# A nanobody interface with a bacterial DnaJ domain protein

Target, a bacterial heat shock DnaJ domain protein: MHSFEKIMKAKSLLGLREKASLKEIKNKYKNLMKKWHPDKHKDNYEQATQMSMQINEAYKIILDYCNSYEYPLDEESIKKSTYTPEEWWHNKFGHNQHNI

Starting nanobody (VHH, 121 residues): QVQLQESGGGLVQAGGSLRLSCAASGRRFNFILVGWYRQAPGKERELVATISWDGSTVYADSVRGRFTIARDNAKNTVYLQMNSLNPEDTAVYYCNALPEEAIGSPDGFYWGQGTQVTVSS

Backbone model:
């Protein structure tokens, strides 16, 4: 497991928000790699290469963090995560006794 | 804006040493990447050394073992220690730096104005 400092820096390097899906993390990584690809930076090839390596390492650190995360898989948590807006409303407020 | 200031250049005899400094003026920044480049008259600018925030370094083959790049994160200052200088090291030396907030913009490097290093035989 990587240190707190390494994970926080990896988050910063990838430009991640306080919450991000795995899809968002992958998209940020792909976009940064496209921008920093050394072939696009002939006048700054060595620094672009160094940056690409750092982006790759940051991505690996974040994926290791995500892979160690425990998702709640109890029935209540899964049920709440799958509510439609209508089901959420009914669960919170509803004893629907009316034709409206 | 950030402005980079090089210092420490000058005239030195072959075999001598110099230490260049690159410091940011203005507010503090976390620099992700800092590099030293040099340009001799009639030649293209070339990389000398670069250092990332994690301390990883890259050196040009022509300076490996003689030059050392190091950073002081607290001062946002990067140093280039140049030992065993020879006349082929004569050039204007430039630093550049990429701040953390510019990571999504690879053209966001700041460049210094340069400092002259002259090595006499």
């Amino acid at each position: 497991m990587h240190s707190f400092e390494k994970i926080m820096k990896a988050k910063s390097l990838l430009g991640l928000r306080e919450k991000a899906s795995l899809k968002e993390i992958k998209n940020k990584y792909k976009n940064l790699m496209k921008k920093w690809h050394p072939d696009k930076h002939k006048d700054n090839y060595e620094q672009a290469t160094q940056m690409s390596m750092q982006i790759n390492e940051a991505y690996k650190i974040i994926l290791d963090y995500c892979n160690s995360y425990e998702y709640p898989l109890d029935e209540e948590s899964i049920k709440k995560s799958t509510y439609t807006p209508e089901e959420w409303w009914h669960n919170k407020f509803g004893h629907n006794q009316h034709n409206i | 804006q950030v402005q980079l200031q090089e210092s420490g250049g000058g005239l030195v005899q072959a075999g001598g040493s110099l230490r260049l400094s690159c410091a940011a003026s203005g507010r503090r920044f976390n620099f992700i990447l800092v590099g030293w480049y040099r340009q001799a008259p009639g030649k293209e600018r070339e990389l000398v050394a670069t250092i990332s925030w994690d301390g990883s370094t890259v050196y040009a083959d022509s300076v490996r073992g003689r030059f050392t790049i190091a950073r002081d994160n607290a001062k946002n200052t990067v140093y280039l220690q140049m030992n065993s200088l020879n006349p082929e090291d004569t050039a204007v030396y430039y630093c550049n730096a990429l701040p953390e907030e510019a990571i999504g913009s690879p053209d966001g490097f700041y460049w210094g104005q340069g400092t002259q290093v002259t090595v006499s035989s």

The site was largely helical. In the starting model, target Lys9, Ser12 and Leu13 met the nanobody's three binding loops (CDR1 to CDR3), while target Lys35, Trp36 and His41 lay against CDR3. A polar stretch of target Asn44, Glu46, Gln47, Gln50 and Gln54, with Met51 among them, faced the loops and adjoining framework.

All structures and binding outcomes here were computed, and none came from an assay. Numbering runs sequentially along each chain rather than by an antibody scheme, and residues belong to the binder unless marked as the target's. Each mutant was built on the best design so far, called the parent sequence.

## Around target Gln47 and Gln50

The first mutant combined Asn96 to Leu and Phe109 to Tyr in CDR3. Asn96 had hydrogen-bonded to target Gln47, and Phe109 had rested against target Trp36 and Gln47. Predicted binding fell far below that of the parent sequence, and no reliable pose emerged. Leucine cannot make that hydrogen bond, and tyrosine's hydroxyl may have crowded the site, but the effects could not be separated.

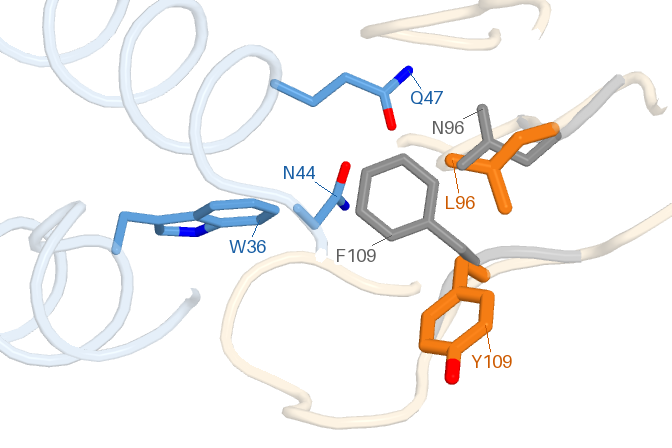
Asn96 to Leu and Phe109 to Tyr laid onto the parent pose near target Trp36, Asn44 and Gln47, with old side chains gray, new ones orange and target residues blue. The close-ups each come from a single predicted structure, whose polar contacts are dashed; some don't hold up in repeat predictions, and the text doesn't count them.

Gly35 to Ser in CDR1 came with Asn96 to Tyr. Gly35 had only grazed target Gln47, the hydrogen-bond partner of Asn96. This mutant was modelled as a severely compromised binder, with no dependable placement. Both mutations added bulk around a glutamine that probably had little room to spare.

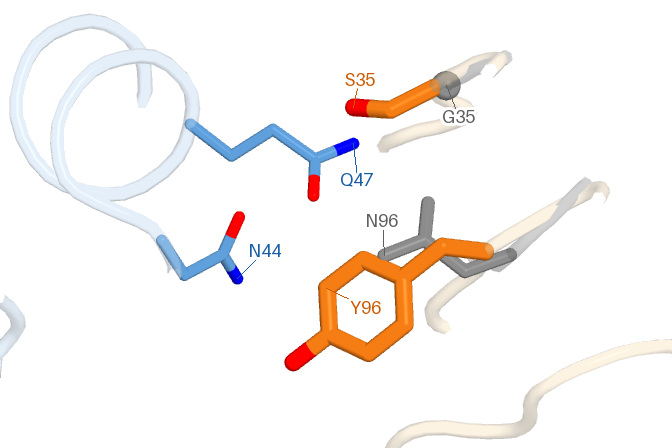
Gly35 to Ser and Asn96 to Tyr laid onto the parent pose beside target Asn44 and Gln47.

Thr50 to Asn in CDR2 was paired with Phe109 to Ser. Thr50 had hydrogen-bonded to target Gln47 and Gln50, and Phe109 had covered target Trp36 and Gln47. The result was a much weaker predicted hit than the parent sequence, and its pose was uncertain. Asparagine may have misaligned the hydrogen bonds, or serine may have left a hollow where the ring had been.

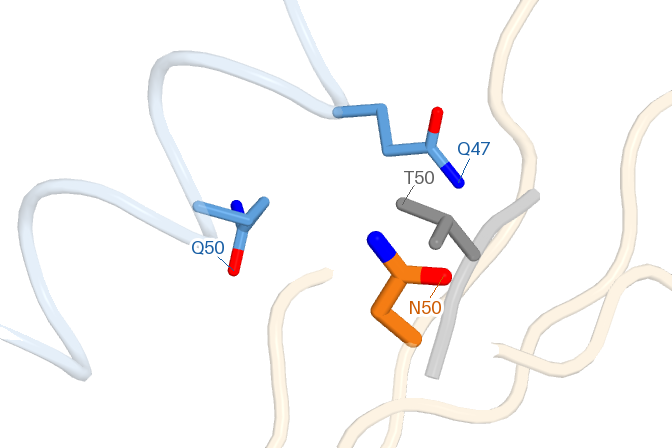
Thr50 to Asn beside target Gln47 and Gln50.

Ile51 to Asn and Thr57 to Gln changed two CDR2 residues that had just brushed target Gln50. Predicted binding paralleled that of the parent sequence, which was retained. Neither new residue held a lasting contact, suggesting that these positions contributed little directly. Elsewhere, Leu33 traded target Gln47 for Trp36, and Ile32 lost its hold on target Leu13 and Met51.

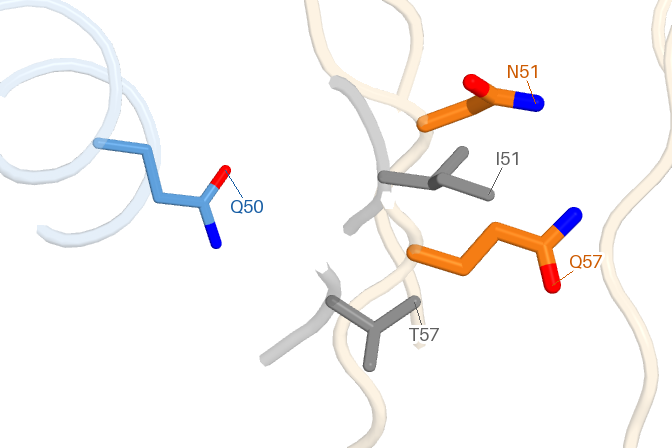
Ile51 to Asn and Thr57 to Gln near target Gln50.

## The loops near target Leu13 and Lys35

Ile103 to Ala and Gly104 to Asp altered CDR3. Ile103 had nestled against target Leu13 and Met51, and the backbones of Ile103 and Gly104 had hydrogen-bonded to target Trp36 and Lys35, respectively. The mutant was computed to be a badly compromised binder and found no convincing pose. Alanine may have underfilled the hydrophobic patch, while aspartate may have strained a turn that needed glycine.

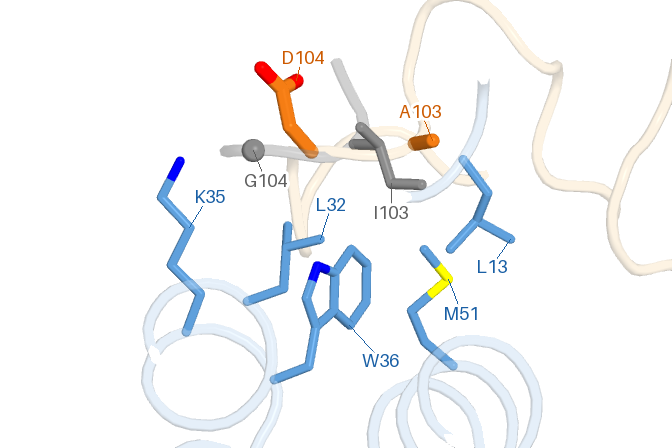
Ile103 to Ala and Gly104 to Asp among target Leu13, Leu32, Lys35, Trp36 and Met51.

Trp53 to Gln removed a CDR2 ring that had lain against target Lys9 and Leu13. The predicted hit was comparable to the parent sequence, which stayed in place. Gln53 only skimmed target Lys9 and Gln54, while Val58 gained contact with target Glu46. Despite its size, the tryptophan seemed dispensable in this background.

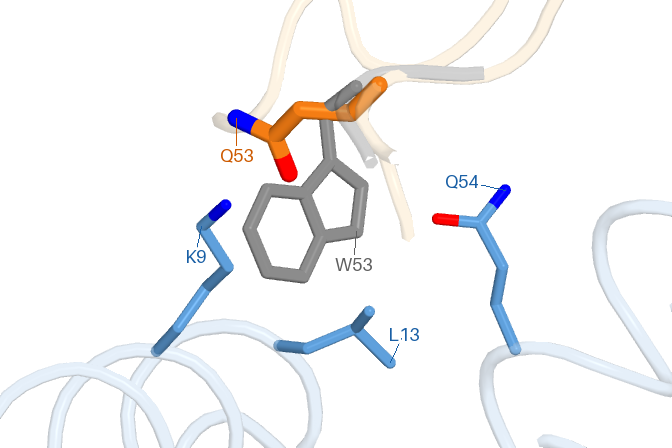
Trp53 to Gln near target Lys9, Leu13 and Gln54.

Ser52 to Ala accompanied Gly104 to Arg. Ser52 had touched target Gln50 and hydrogen-bonded to target Gln54, and Gly104 had made the backbone bond to target Lys35. In prediction, the mutant underperformed the parent sequence, and its position could not be trusted. The missing hydroxyl may have mattered, as may a long, positive side chain beside a target lysine.

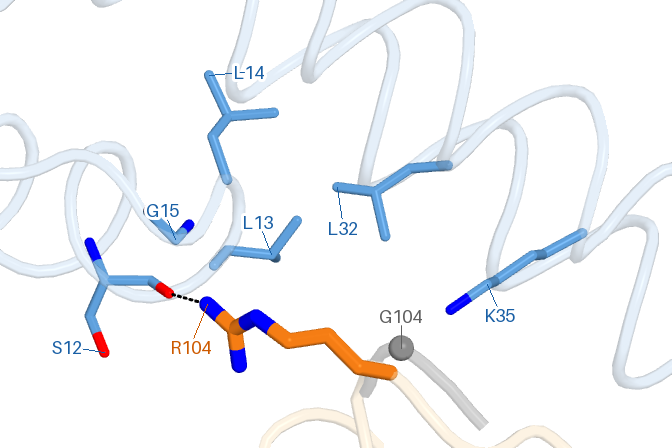
Gly104 to Arg near target Ser12, Leu13, Leu32 and Lys35.

Ala102 to Asn and Ser105 to Asp changed two CDR3 residues with no persistent target contact. This mutant behaved as an improved binder in the model and became the parent sequence. Asn102 stayed clear of the target and Asp105 only grazed target Trp36, although Trp53 and Asp54 gained hydrogen bonds to target Gln54. The mutated residues' own contacts did not explain the gain, which may have been indirect.

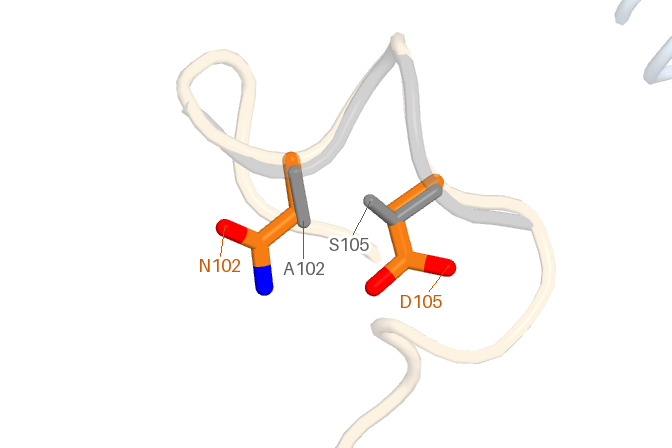
Ala102 to Asn and Ser105 to Asp, with no target residue close enough to be drawn.

Ile32 to Pro in CDR1 was combined with Ile103 to Val. Both isoleucines had leaned on target Leu13 and Met51. The mutant was a stronger predicted hit than the parent sequence and replaced it. Pro32 kept target Leu13 and added a backbone hydrogen bond to target Gln54. Val103 met target Leu32 and Met51 and preserved the backbone bond to target Trp36.

Elsewhere, Leu33 reached target Trp36, Trp53 exchanged its bond to target Gln54 for a backbone one, Asp54 lost its bond there, and Glu100 lost a salt bridge to target Lys9. Compact hydrophobic side chains may have let the loops settle better, though neither mutation could be credited alone.

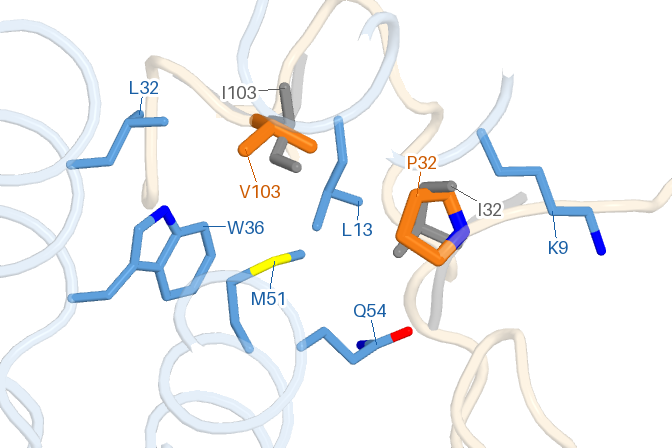
Ile32 to Pro and Ile103 to Val among target Lys9, Leu13, Leu32, Trp36, Met51 and Gln54.

## The rim at target Lys9, Ser12 and Glu46

Asn30 to Phe in CDR1 came with Asp107 to Asn in CDR3. Asn30 had lightly touched target Lys9, and Asp107 had no regular partner. Modelled binding matched that of the parent sequence, which was kept. Phe30 lay against target Lys9, and Asn107 remained uninvolved. The added contact was perhaps too exposed to matter.

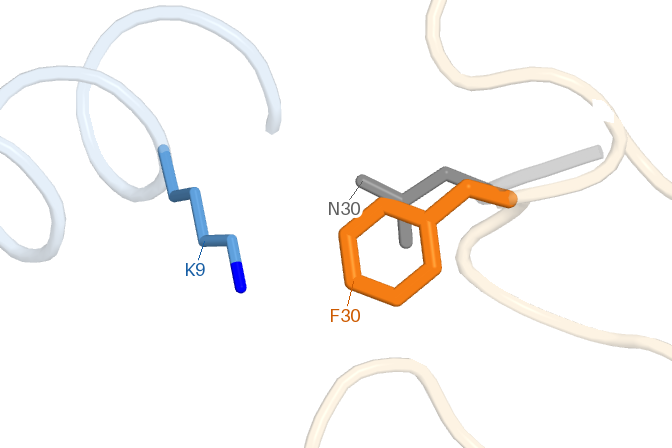
Asn30 to Phe beside target Lys9.

Asn30 to Phe was then paired with Val58 to Lys in CDR2. Asn30 had skimmed target Lys9, and Val58 had rested on target Glu46 and Gln50. The mutant was predicted to be a compromised binder relative to the parent sequence. Phe30 again met target Lys9, and Lys58 formed a salt bridge with target Glu46. However, hydrogen bonds from Tyr37 to target Asn44 and from Thr50 to target Gln47 disappeared. Since Phe30 had been tolerated before, lysine was the likelier cause, perhaps gaining its charge pair at the expense of the central network.

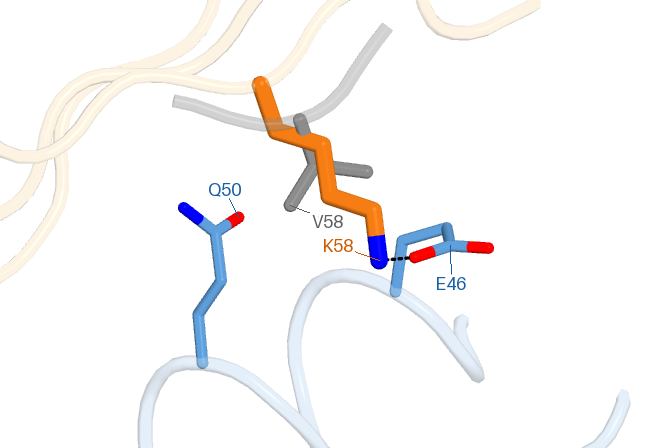
Val58 to Lys beside target Glu46 and Gln50.

Glu100 to Val changed a CDR3 residue that by now made only glancing contact with target Ser12. The predicted hit was stronger than the parent sequence, and this mutant was carried forward. Val100 fitted against target Ser12, with no contact changes noted elsewhere. A small nonpolar group probably suited this spot better than a flexible carboxylate with no salt-bridge partner.

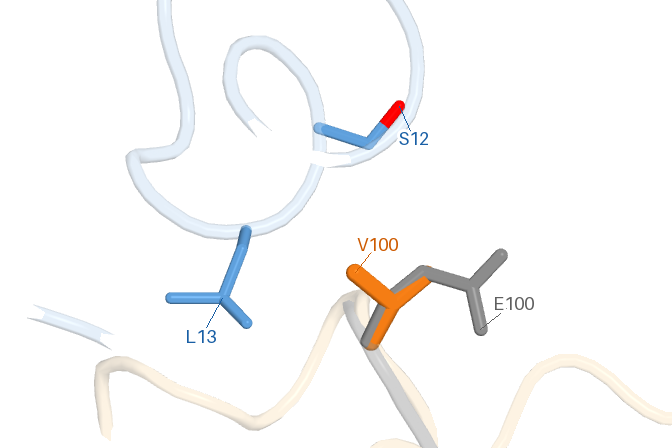
Glu100 to Val near target Ser12 and Leu13.

## The face from target Lys35 to Met51

Leu33 to Thr in CDR1 was combined with Ile51 to Leu. Leu33 had contacted target Trp36, Gln47, Gln50 and Met51, whereas Ile51 had just brushed target Gln50. Computed binding was level with that of the parent sequence, which stood. Thr33 hydrogen-bonded to both glutamines and kept target Met51, while Leu51 stayed marginal. Thr50 lost its bond to target Gln47, so the new polar contacts seemed to be a trade rather than an addition.

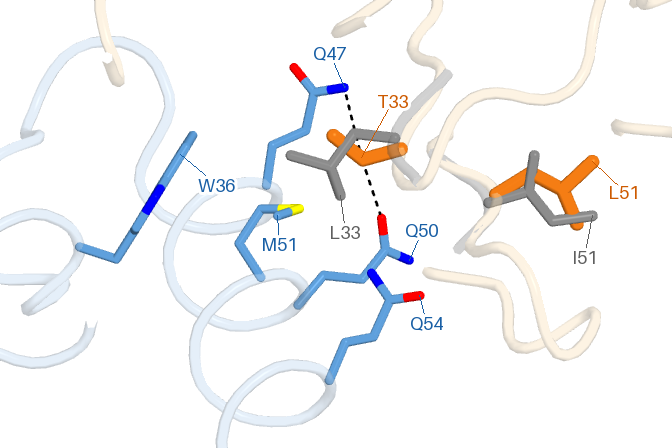
Leu33 to Thr and Ile51 to Leu near target Trp36, Gln47, Gln50, Met51 and Gln54.

Ile51 to Leu next came with Thr57 to Asn, both at the fringe of target Gln50. The mutant was modelled as equivalent to the parent sequence and was not adopted. Both new residues made the same faint contact, again suggesting tolerant positions.

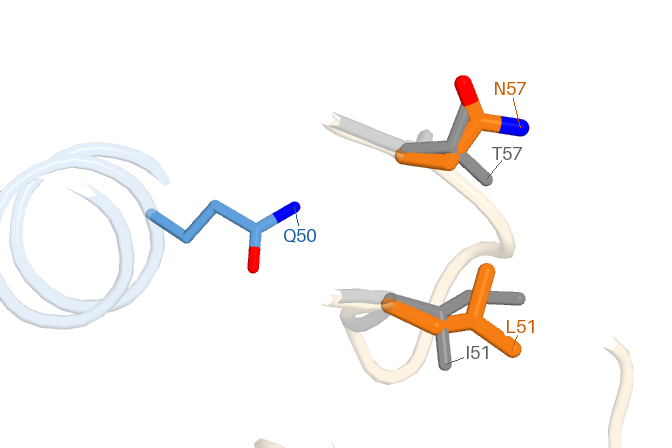
Ile51 to Leu and Thr57 to Asn near target Gln50.

Thr50 to Lys was paired with Pro106 to Asp in CDR3. Thr50 had fitted against target Gln47 and Gln50 and hydrogen-bonded to both, while Pro106 had sat against target Lys35, Trp36 and His41. This was a far weaker predicted hit than the parent sequence, without a credible pose. Either mutation could have sufficed, since each put a charge into a close-fitting contact.

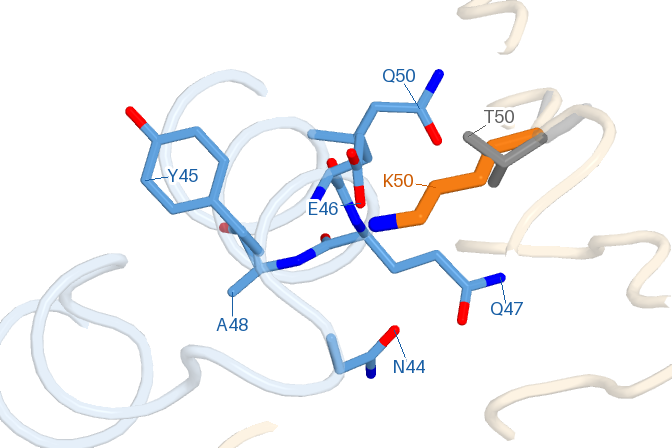
Thr50 to Lys laid onto the parent pose near target Asn44, Glu46, Gln47 and Gln50.

Gly104 to Pro changed only the residue whose backbone had bonded to target Lys35. Predicted binding dropped far below that of the parent sequence, and no settled pose was found. Proline restricts the backbone and has no amide hydrogen. Together with the aspartate and arginine mutants, this suggested that the turn needed glycine's flexibility or lack of a side chain.

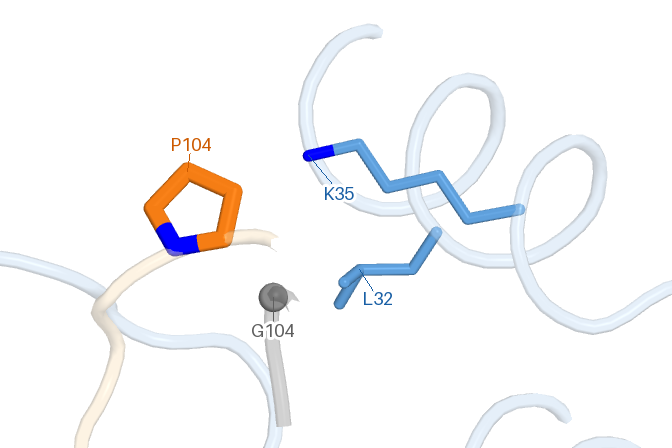
Gly104 to Pro laid onto the parent pose beside target Leu32 and Lys35.

Leu33 to Arg came with Val100 to Tyr. Leu33 had been surrounded by target Trp36, Gln47, Gln50 and Met51, and Val100 had adjoined target Ser12. The prediction was a severely compromised binder with an unreliable pose. Both replacements were larger, and arginine also brought charge to a position that had accepted leucine and threonine, so crowding was plausible at either.

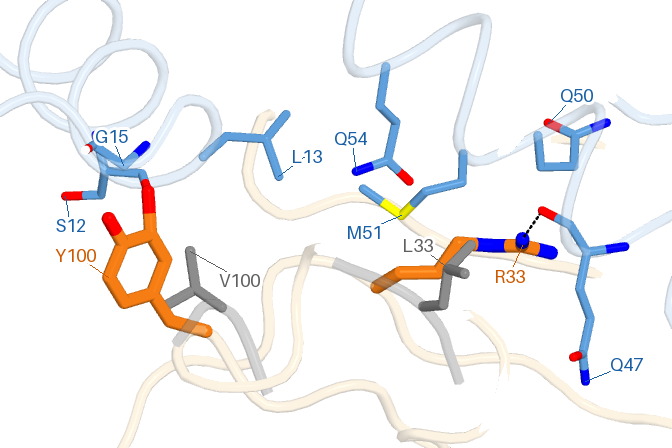
Leu33 to Arg and Val100 to Tyr near target Ser12, Leu13, Gln47, Gln50, Met51 and Gln54.

Gly35 to Pro was combined with Pro106 to Leu. Gly35 had lain at the edge of target Gln47, and Pro106 against target Lys35, Trp36 and His41. The predicted hit was much weaker than the parent sequence and could not be placed with confidence. The new proline may have disturbed the strand around position 35, or leucine may have failed to mimic the old ring.

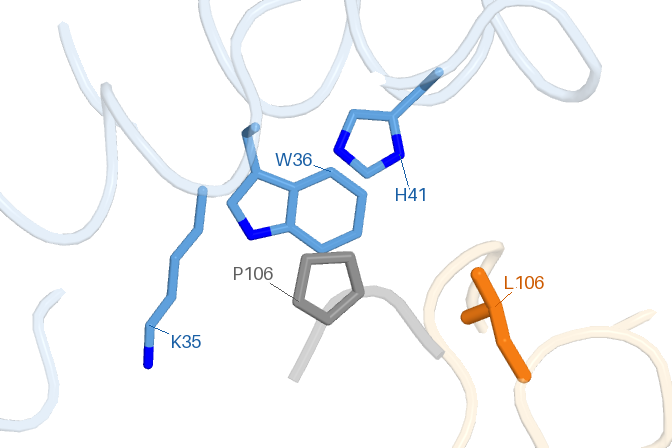
Pro106 to Leu laid onto the parent pose beside target Lys35, Trp36 and His41.

Pro106 to Gly removed that ring from target Lys35, Trp36 and His41 with no accompanying mutation. The mutant's predicted binding greatly underperformed the parent sequence. Gly106 kept no stable contact. Asn102 and Val103 gained backbone bonds to target Lys35, but Leu33 lost target Trp36 and Val103 lost target Leu32. Proline probably supplied both a fitted surface and loop rigidity, consistent with the aspartate and leucine mutants.

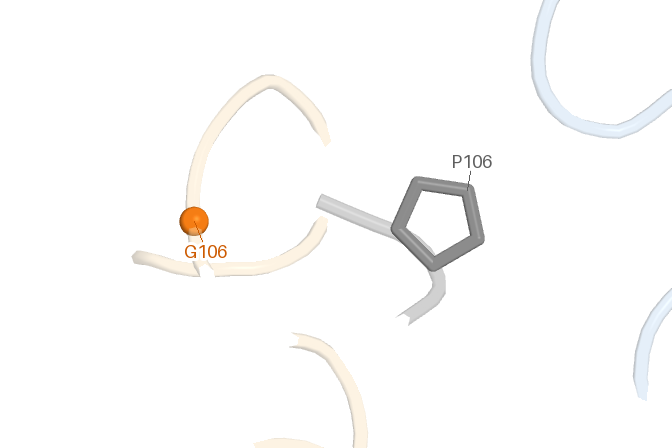
Pro106 to Gly, with the parent binder laid onto the new pose and no target residue close enough to be drawn.

## What the predictions favored at this site

The best design carried Ile32 to Pro, Glu100 to Val, Ala102 to Asn, Ile103 to Val and Ser105 to Asp. It was predicted to bind far better than the starting nanobody, with a confidently modelled interface.

Final sequence: QVQLQESGGGLVQAGGSLRLSCAASGRRFNFPLVGWYRQAPGKERELVATISWDGSTVYADSVRGRFTIARDNAKNTVYLQMNSLNPEDTAVYYCNALPVENVGDPDGFYWGQGTQVTVSS

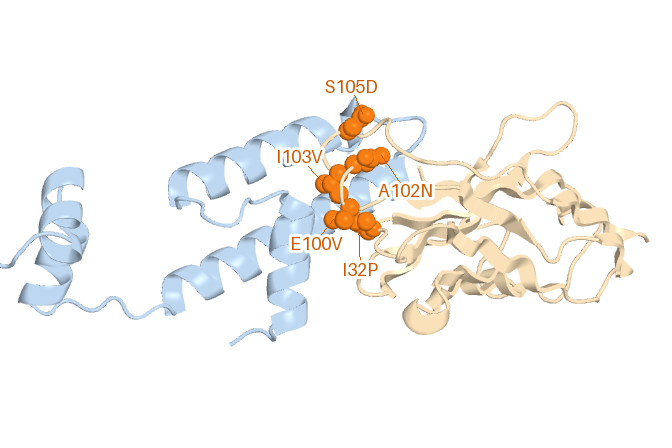
The final complex, with the target pale blue, the binder pale orange and the side chains that differ from the start as orange spheres.

The predictions favored a CDR3 that kept Gly104 and Pro106 against target Lys35, Trp36 and His41, with Leu98 and Phe109 also covering target Trp36. Around target Gln47 and Gln50, they favored the uncharged hydrogen-bonding set of Tyr37, Thr50 and Asn96, with Gly35 nearby and leucine or threonine at position 33. Much of the evidence for that set came from paired mutations.

Compact nonpolar residues suited the rest: Pro32 and Val103 on the patch of target Leu13, Leu32 and Met51, and Val100 at target Ser12. Asn102 and Asp105 were favored as a pair for reasons that stayed unclear, while positions 30, 51, 53, 57 and 107 tolerated the changes tried.

The predictions argued against replacing Gly104 or Pro106, adding bulk or charge near the central glutamines, and accepting a salt bridge at the rim if it cost hydrogen bonds in the center.